# Editing a helical minibinder against the exodeoxyribonuclease 7 small subunit

The starting design was a 76-residue minibinder that laid two helices against the helices of its target, the exodeoxyribonuclease 7 small subunit of Xanthomonas axonopodis pv. citri. Nothing was measured: all structures and outcomes here are computed predictions.

Target sequence: MAKKSLNETSPVARFEQSLEELEQLVQKMEVGDLSLEQSLTAYERGIGLYRDCQQALEQAELRVRLLTDPARPELAEAFEPPSLDG

Starting design: SFEEFKRIFKEFHDFIIGIFDEVVALLEGVDDEAGEGQKQAEIRILKRGKKRDKALLKKLIKHEEAVQAAVEAAAQ

Predicted complex (target, then binder):
């Protein structure tokens, strides 16, 4: 059962998705069929995708820290597992 | 401009490389009540992602250098 339908994508999955888009963009650049203006737009897009990757990895780090830091009870209280076993 | 793109890509790459190893180490310490399959899949994605990112950076720099050379040739 989905816990939060729209926000179910994990940070690691978001990282992989952005990285895959970046790979596809770079492959277009390698083919060499882009004009100069298209190449500049692609570089700007690539920076945005790298930024998305960075943000996703930062969120993955935060998520794992919340799971591995039992010394922060307020963080554990803010994160409620979907299991009814509790 | 093109040198600036290269510098920015390298900065993101270096930052991402630093986080890859940290997140993998943290994930390896996590109890995965849903089973080891989910944790192992995420670790695998991250380890492959580190290799993929390194290859992408090299390709981006190579392409940026080629475009810059073409622009300089046109501006002679």
């Amino acid at each position: 059962m989905a816990k939060k339908s729209l926000n179910e994508t994990s940070p690691v999955a978001r990282f992989e998705q952005s990285l895959e888009e970046l790979e596809q963009l770079v492959q277009k650049m390698e083919v060499g069929d882009l004009s100069l203006e298209q190449s500049l737009t692609a570089y700007e897009r690539g920076i945005g995708l790298y930024r998305d990757c960075q943000q996703a990895l930062e969120q993955a780090e935060l998520r794992v820290r919340l799971l591995t830091d039992p010394a922060r009870p307020e963080l554990a209280e803010a994160f409620e597992p979907p299991s009814l076993d509790g | 401009s093109f040198e600036e793109f290269k510098r920015i890509f390298k900065e993101f790459h270096d930052f991402i490389i630093g986080i890859f190893d940290e997140v993998v180490a943290l994930l390896e310490g996590v109890d995965d009540e849903a089973g080891e399959g989910q944790k192992q899949a995420e670790i695998r994605i991250l380890k492959r992602g580190k290799k993929r990112d390194k290859a992408l950076l090299k390709k981006l720099i190579k392409h940026e250098e080629a475009v810059q050379a073409a622009v300089e040739a046109a501006a002679q």

The binder's first helix presented a long hydrophobic stripe. It began with Phe2, Phe5 and Phe9 around target Tyr43, continued through Phe12 and Ile16 at target Tyr50, and ended with Leu26 and Leu27 at target Val64. The second helix covered target Val12, Leu22, Val26 and Met29, while its Glu42, Arg52 and Lys59 formed salt bridges. Each round edited the working design, meaning the best so far, and was judged against it.

## 1. Asp53→Tyr

Asp53→Tyr probably impaired predicted binding and was dropped. Binder Asp53 had rested against target Tyr50 and hydrogen-bonded to it, whereas the variant could not be placed reliably on the target. A bulky ring may fit poorly where a short carboxylate met the tyrosine.

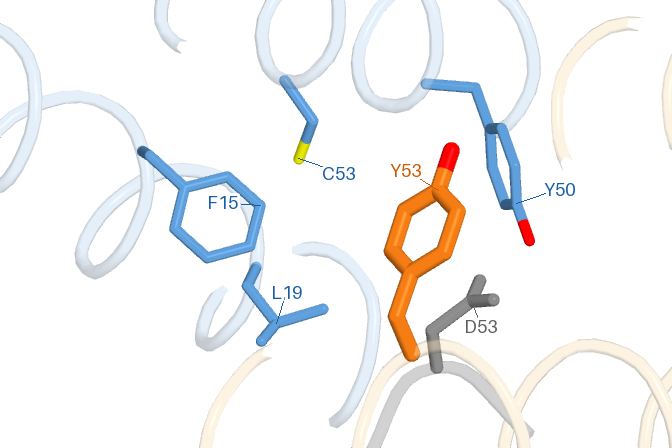
Asp53→Tyr, with the old side chain in gray, the new one in orange, and target Phe15, Leu19, Tyr50 and Cys53 in blue. The close-ups each come from a single predicted structure, whose polar contacts are dashed; a bond that most other predictions lack is treated as absent in the text.

## 2. Phe9→Asp + Phe12→Gln + Ile16→Trp

With Phe9→Asp + Phe12→Gln + Ile16→Trp, the modelled interface deteriorated, and the set was discarded. The original residues had all touched target Tyr50, together covering a strip from target Tyr43 to Leu57. No dependable arrangement emerged afterward. Burying a charge or crowding the strip could explain this, but the three effects could not be separated.

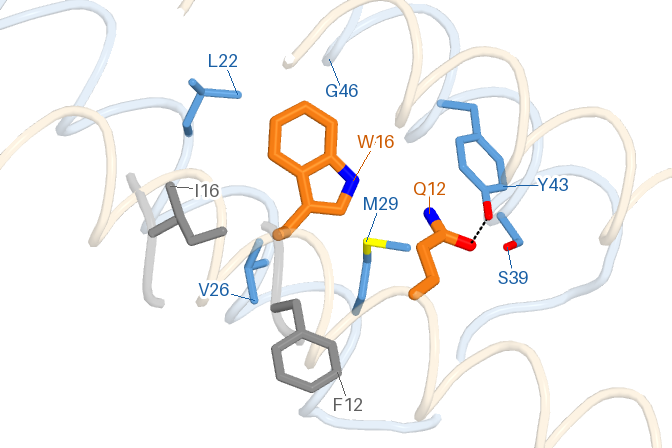
Phe12→Gln and Ile16→Trp, with the old binder overlaid on the new placement and target residues including Val26, Met29 and Tyr43.

## 3. Val30→Gln

Val30→Gln underperformed in silico and was not kept. Binder Val30 sat in a loop and only grazed target Val64 and Thr68, yet glutamine left the binder's position uncertain. Such slight contacts do not explain the result.

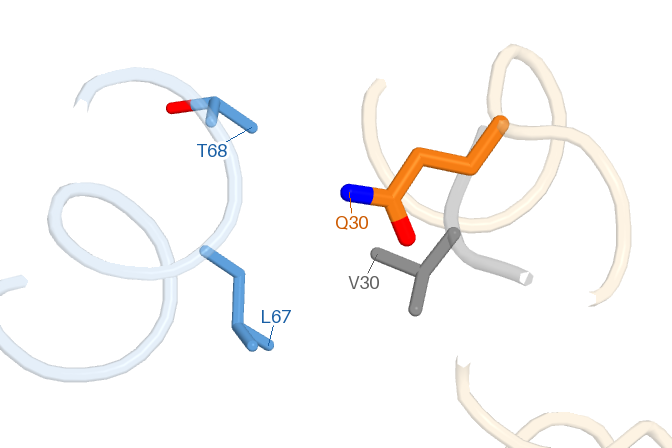
Val30→Gln with target Leu67 and Thr68, the old binder superimposed on the new placement.

## 4. Leu27→Val

Leu27→Val was predicted to be harmful, so leucine stayed. Near the end of the first helix, binder Leu27 had leaned on target Val64; the variant had no trustworthy fit. Valine is shorter and less favorable in helices, so either reach or helix stability may have suffered.

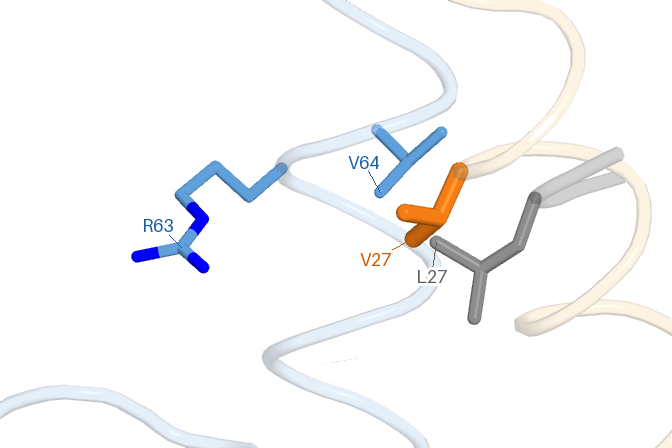
Leu27→Val beside target Arg63 and Val64.

## 5. Phe9→Met

Phe9→Met sent computed binding down and was set aside. The binder's ring had lain among target Tyr43, Gly46, Ile47 and Tyr50, and methionine gave no convincing complex. Glycine leaves a hollow on a helix surface, which a rigid ring may fill better than a flexible chain.

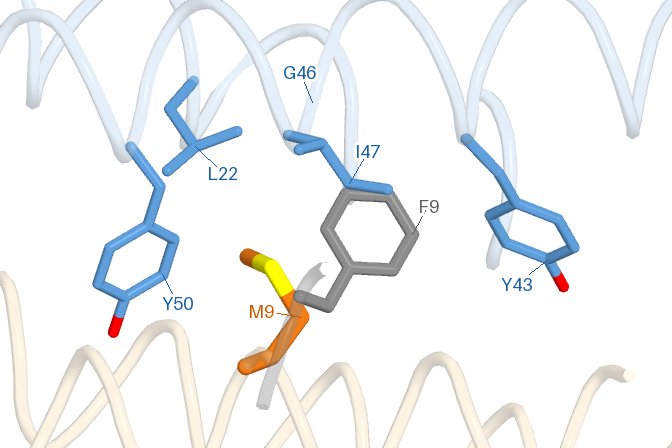
Phe9→Met among target Leu22, Tyr43, Gly46, Ile47 and Tyr50.

## 6. Phe12→Val + Ile45→Asn + Leu56→Lys

Together, Phe12→Val + Ile45→Asn + Leu56→Lys were predicted to impair binding, and none was retained. Binder Phe12 had contacted target Tyr50, Arg51 and Gln54. On the second helix, Ile45 had met target Val12 and Glu16, and Leu56 had met target Leu22, Glu23 and Val26. The variant's placement was unresolved. Making two hydrophobic contacts polar was a plausible cause, although no edit was isolated.

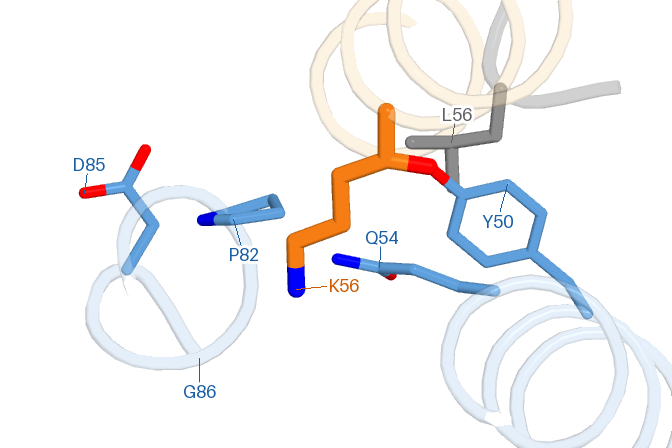
Leu56→Lys with target Tyr50, Gln54, Pro82, Asp85 and Gly86, the old binder overlaid on the new placement.

## 7. Phe15→His + Ile19→Val + Val23→Arg

The combination Phe15→His + Ile19→Val + Val23→Arg underperformed in silico and was dropped. Binder Phe15 had touched target Gln54 and Glu58, binder Ile19 target Leu57, and binder Val23 target Glu61. The new contacts could not be read reliably. Shorter reach at position 19 or crowding at 23 might have contributed.

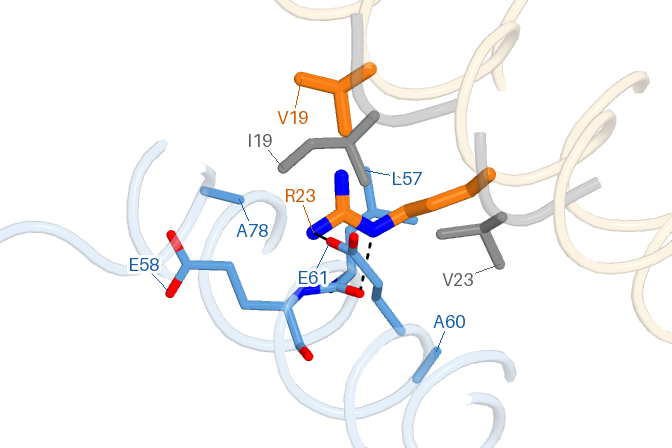
Val23→Arg and Ile19→Val with target Leu57, Glu58, Ala60, Glu61 and Ala78.

## 8. Glu42→Val

After Glu42→Val, computed binding went down, so glutamate remained. Binder Glu42 had touched target Val12 and formed a salt bridge with target Arg63, while the variant found no well-defined position. Valine cannot pair with arginine's charge, which suggests that the bridge mattered more than added hydrophobicity.

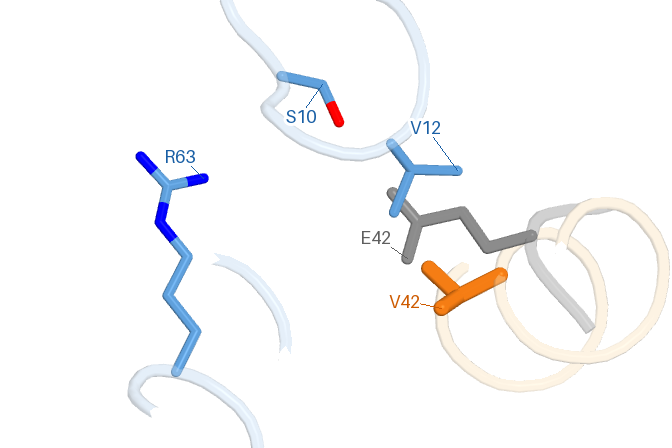
Glu42→Val near target Ser10, Val12 and Arg63.

## 9. Leu46→Trp

Leu46→Trp was predicted to be harmless but no better, and was not adopted. Binder Leu46 had contacted target Val12 and Phe15. Tryptophan kept the first and exchanged the second for target Leu57, Ala60 and Val64. Elsewhere, binder Ile16, Ile19 and Val23 gained contacts while binder Glu42, Ile45 and Arg52 lost some, so gains on one helix may have offset losses on the other.

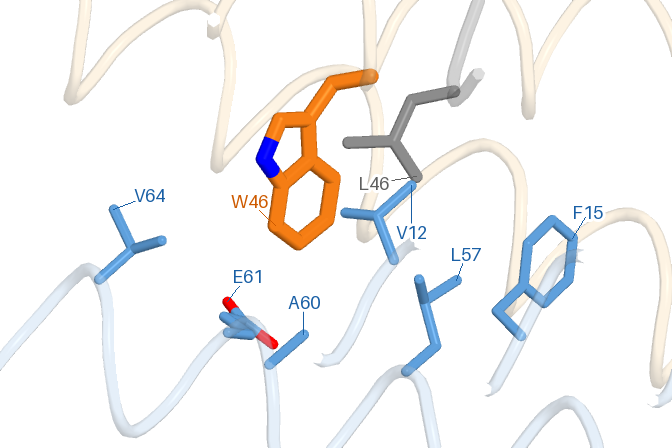
Leu46→Trp amid target Val12, Phe15, Leu57, Ala60, Glu61 and Val64.

## 10. Val23→Asn

Val23→Asn made the modelled interface deteriorate and was rejected. Binder Val23 had rested on target Glu61, and with asparagine the docking became uncertain. Glutamate has a hydrocarbon stem beneath its charge, which may suit a compact nonpolar neighbor better than an amide.

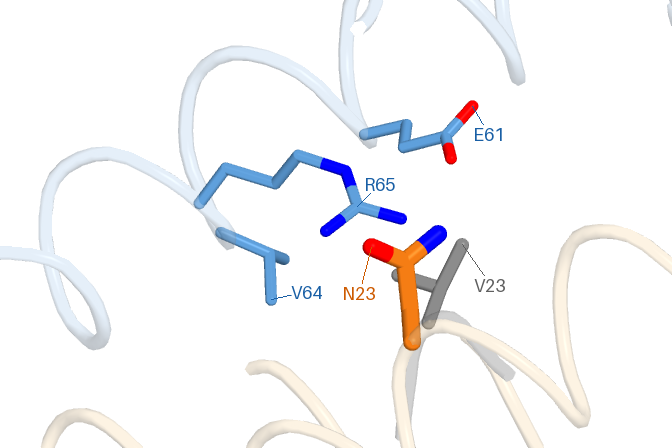
Val23→Asn with target Glu61, Val64 and Arg65, the old binder superimposed on the new placement.

## 11. Phe2→Leu

Phe2→Leu was predicted to impair binding, leaving the working design unchanged. At the start of the first helix, Phe2 had spanned target Leu36, Leu40 and Tyr43. Leucine yielded no reliable complex, suggesting that this end needed the ring's size or shape as well as its hydrophobicity.

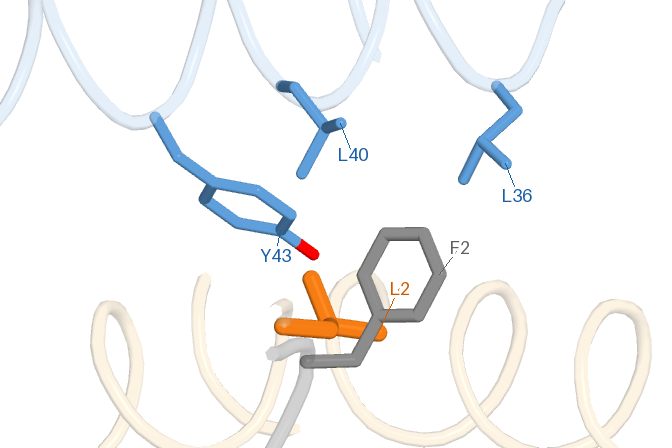
Phe2→Leu beside target Leu36, Leu40 and Tyr43.

## 12. Phe12→Ala

With Phe12→Ala, computed binding held roughly steady, and the edit was not carried forward. Alanine still touched target Tyr50 but gave up target Arg51 and Gln54, and binder Leu46 lost target Phe15. Despite its broad contact, the ring at position 12 appeared dispensable. That shifted suspicion in rounds 2 and 6 toward the other edits.

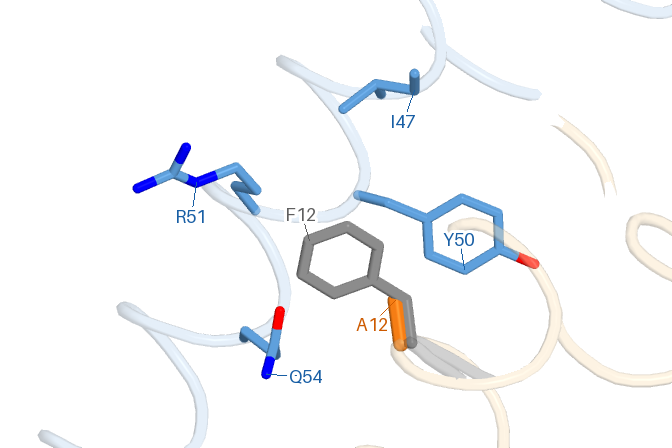
Phe12→Ala with target Ile47, Tyr50, Arg51 and Gln54.

## 13. Phe15→Lys

With Phe15→Lys, the modelled interface improved greatly, and this variant became the working design. The binder's phenylalanine had lain against target Gln54 and Glu58, whereas lysine touched only Gln54. Binder Leu60 gained target Tyr50, and binder Leu46 lost target Phe15.

A side chain with a polar tip may suit this polar patch better than a bare hydrocarbon ring. No salt bridge to target Glu58 appeared, however, and the contacts alone do not explain the size of the gain.

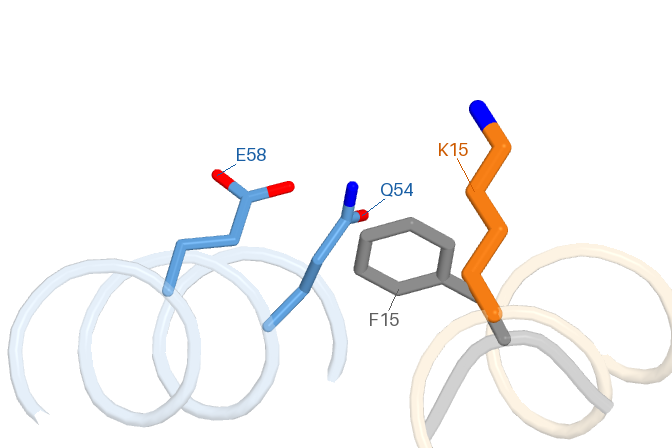
Binder Phe15→Lys beside target Gln54 and Glu58.

## 14. Glu64→Val

Glu64→Val performed about as well in silico as the working design, which stayed as it was. Valine preserved the contact with target Tyr43 but not the backbone hydrogen bond to it. Binder Gln38 picked up target Ser5 and Asn7, while binder Glu22 lost a salt bridge to target Arg65 and binder Arg52 lost its packing against target Glu23. These changes may have balanced out.

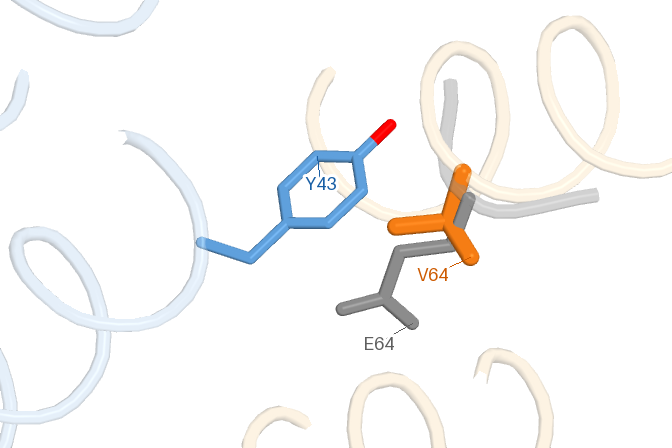
Glu64→Val next to target Tyr43.

## 15. Ile8→Tyr + Gln38→Asn + Leu57→Ile

Under Ile8→Tyr + Gln38→Asn + Leu57→Ile, computed binding fell sharply, and the set was discarded. Binder Ile8 had sat against target Ile47, binder Gln38 had lacked a lasting partner, and binder Leu57 had only brushed target Tyr50. The variant could not be positioned with confidence. Tyrosine may have crowded the interface, or the other edits may have weakened the second helix; the round could not distinguish these.

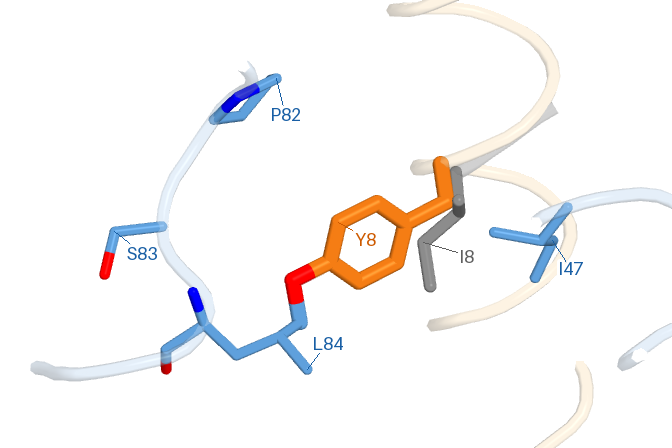
Ile8→Tyr with target Ile47, Pro82, Ser83 and Leu84.

## 16. Phe20→Ile

Phe20→Ile was predicted to be helpful and joined Lys15 in the working design. Isoleucine kept the ring's partners, target Phe15 and Leu57. Elsewhere, binder Val23 reached target Ala60, binder Leu46 regained target Phe15, and binder Arg48 formed a salt bridge with target Glu16. The smaller side chain may have let both helices settle more closely.

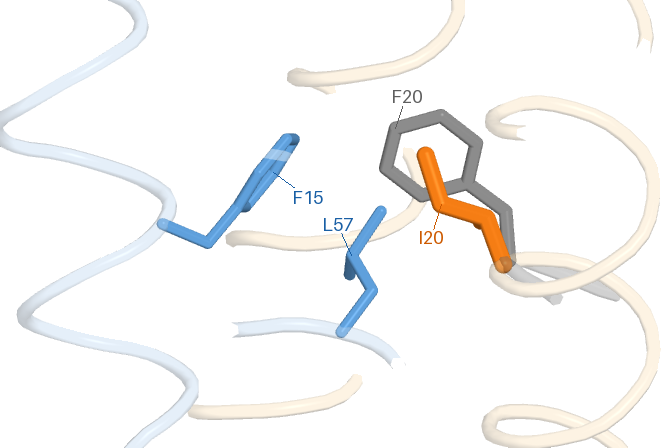
Phe20→Ile against target Phe15 and Leu57.

## 17. Ile19→Leu + Gly35→Leu + Glu64→Val

Ile19→Leu + Gly35→Leu + Glu64→Val slightly outperformed the working design in silico, and all three were carried forward. Binder Leu19 kept target Leu57 and added target Gln54 and Glu58. Binder Val64 stayed against target Tyr43, this time with a backbone hydrogen bond, while position 35 had no consistent target contact before or after. Binder Phe2 lost target Leu36, and binder Arg48 lost its bridge to target Glu16.

Broader packing at position 19 or replacement of a helix-weakening glycine could have helped. Glu64→Val alone had been neutral in an earlier background, but no single edit could be credited.

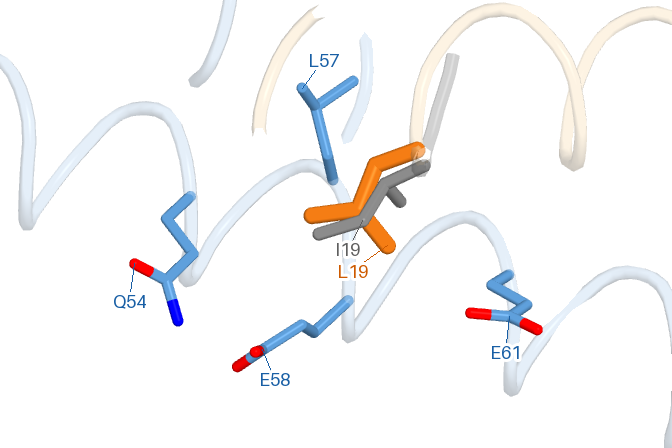
Ile19→Leu among target Gln54, Leu57, Glu58 and Glu61.

## 18. Lys15→Tyr

Lys15→Tyr left computed binding essentially unchanged, so lysine stayed. Binder Lys15 by then only skimmed target Gln54, whereas tyrosine lay against it and hydrogen-bonded to target Glu58. Meanwhile, binder Ile16 lost target Cys53, binder Arg52 lost packing against target Glu23, and binder Val64 lost its backbone hydrogen bond. Since tyrosine matched lysine, the gain in round 13 seemed more likely to reflect polarity than positive charge or removal of a ring.

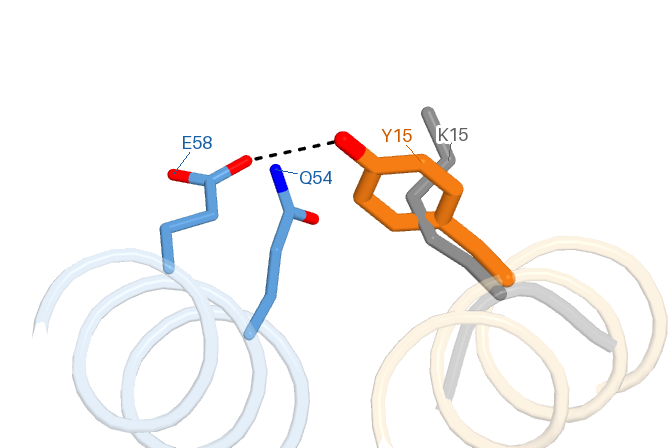
Lys15→Tyr beside target Gln54 and Glu58.

## The final design and what the target wants

The best design came from round 17 and carried Phe15→Lys + Ile19→Leu + Phe20→Ile + Gly35→Leu + Glu64→Val. It far outperformed the start in silico, and its interface was predicted with confidence.

Final design: SFEEFKRIFKEFHDKIIGLIDEVVALLEGVDDEALEGQKQAEIRILKRGKKRDKALLKKLIKHVEAVQAAVEAAAQ

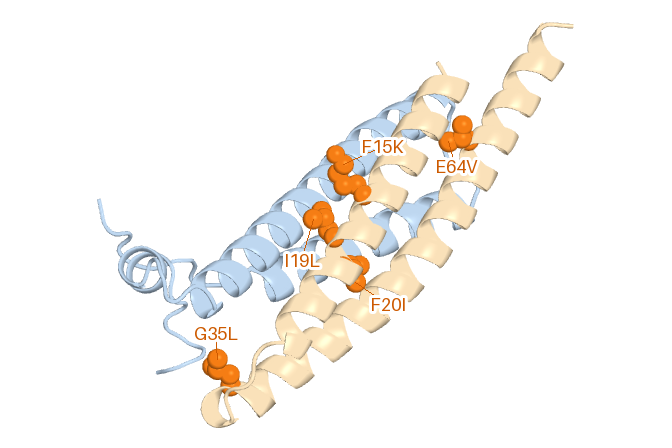
The whole final complex, with the target in pale blue, the binder in pale orange, and side chains that differ from the start as orange spheres.

Along the first helix, the predictions favored a hydrophobic stripe of carefully sized side chains. That meant phenylalanine at binder position 2 against target Leu40, and at position 9 over target Gly46. Farther along, they favored isoleucine over phenylalanine at position 20 against target Phe15 and Leu57, a compact nonpolar residue at 23, and leucine at 27 against target Val64. Binder position 15, beside target Gln54 and Glu58, did best with a polar tip, from either lysine or tyrosine.

On the second helix, they favored keeping binder Glu42 opposite target Arg63, and probably binder Asp53 at target Tyr50. Binder Ile45, Leu56 and Leu60 supplied hydrophobic contacts, and binder Arg52 and Lys59 paired with target glutamates, although none of these was tested alone. Binder positions 12, 46 and 64 were more forgiving, accepting alanine, tryptophan and valine respectively.

The predictions argued against replacing the rings at binder positions 2 and 9 with aliphatic chains, shortening Leu27, putting polar amides at 23 or 30, removing the charge at 42, or leaving phenylalanine at 15.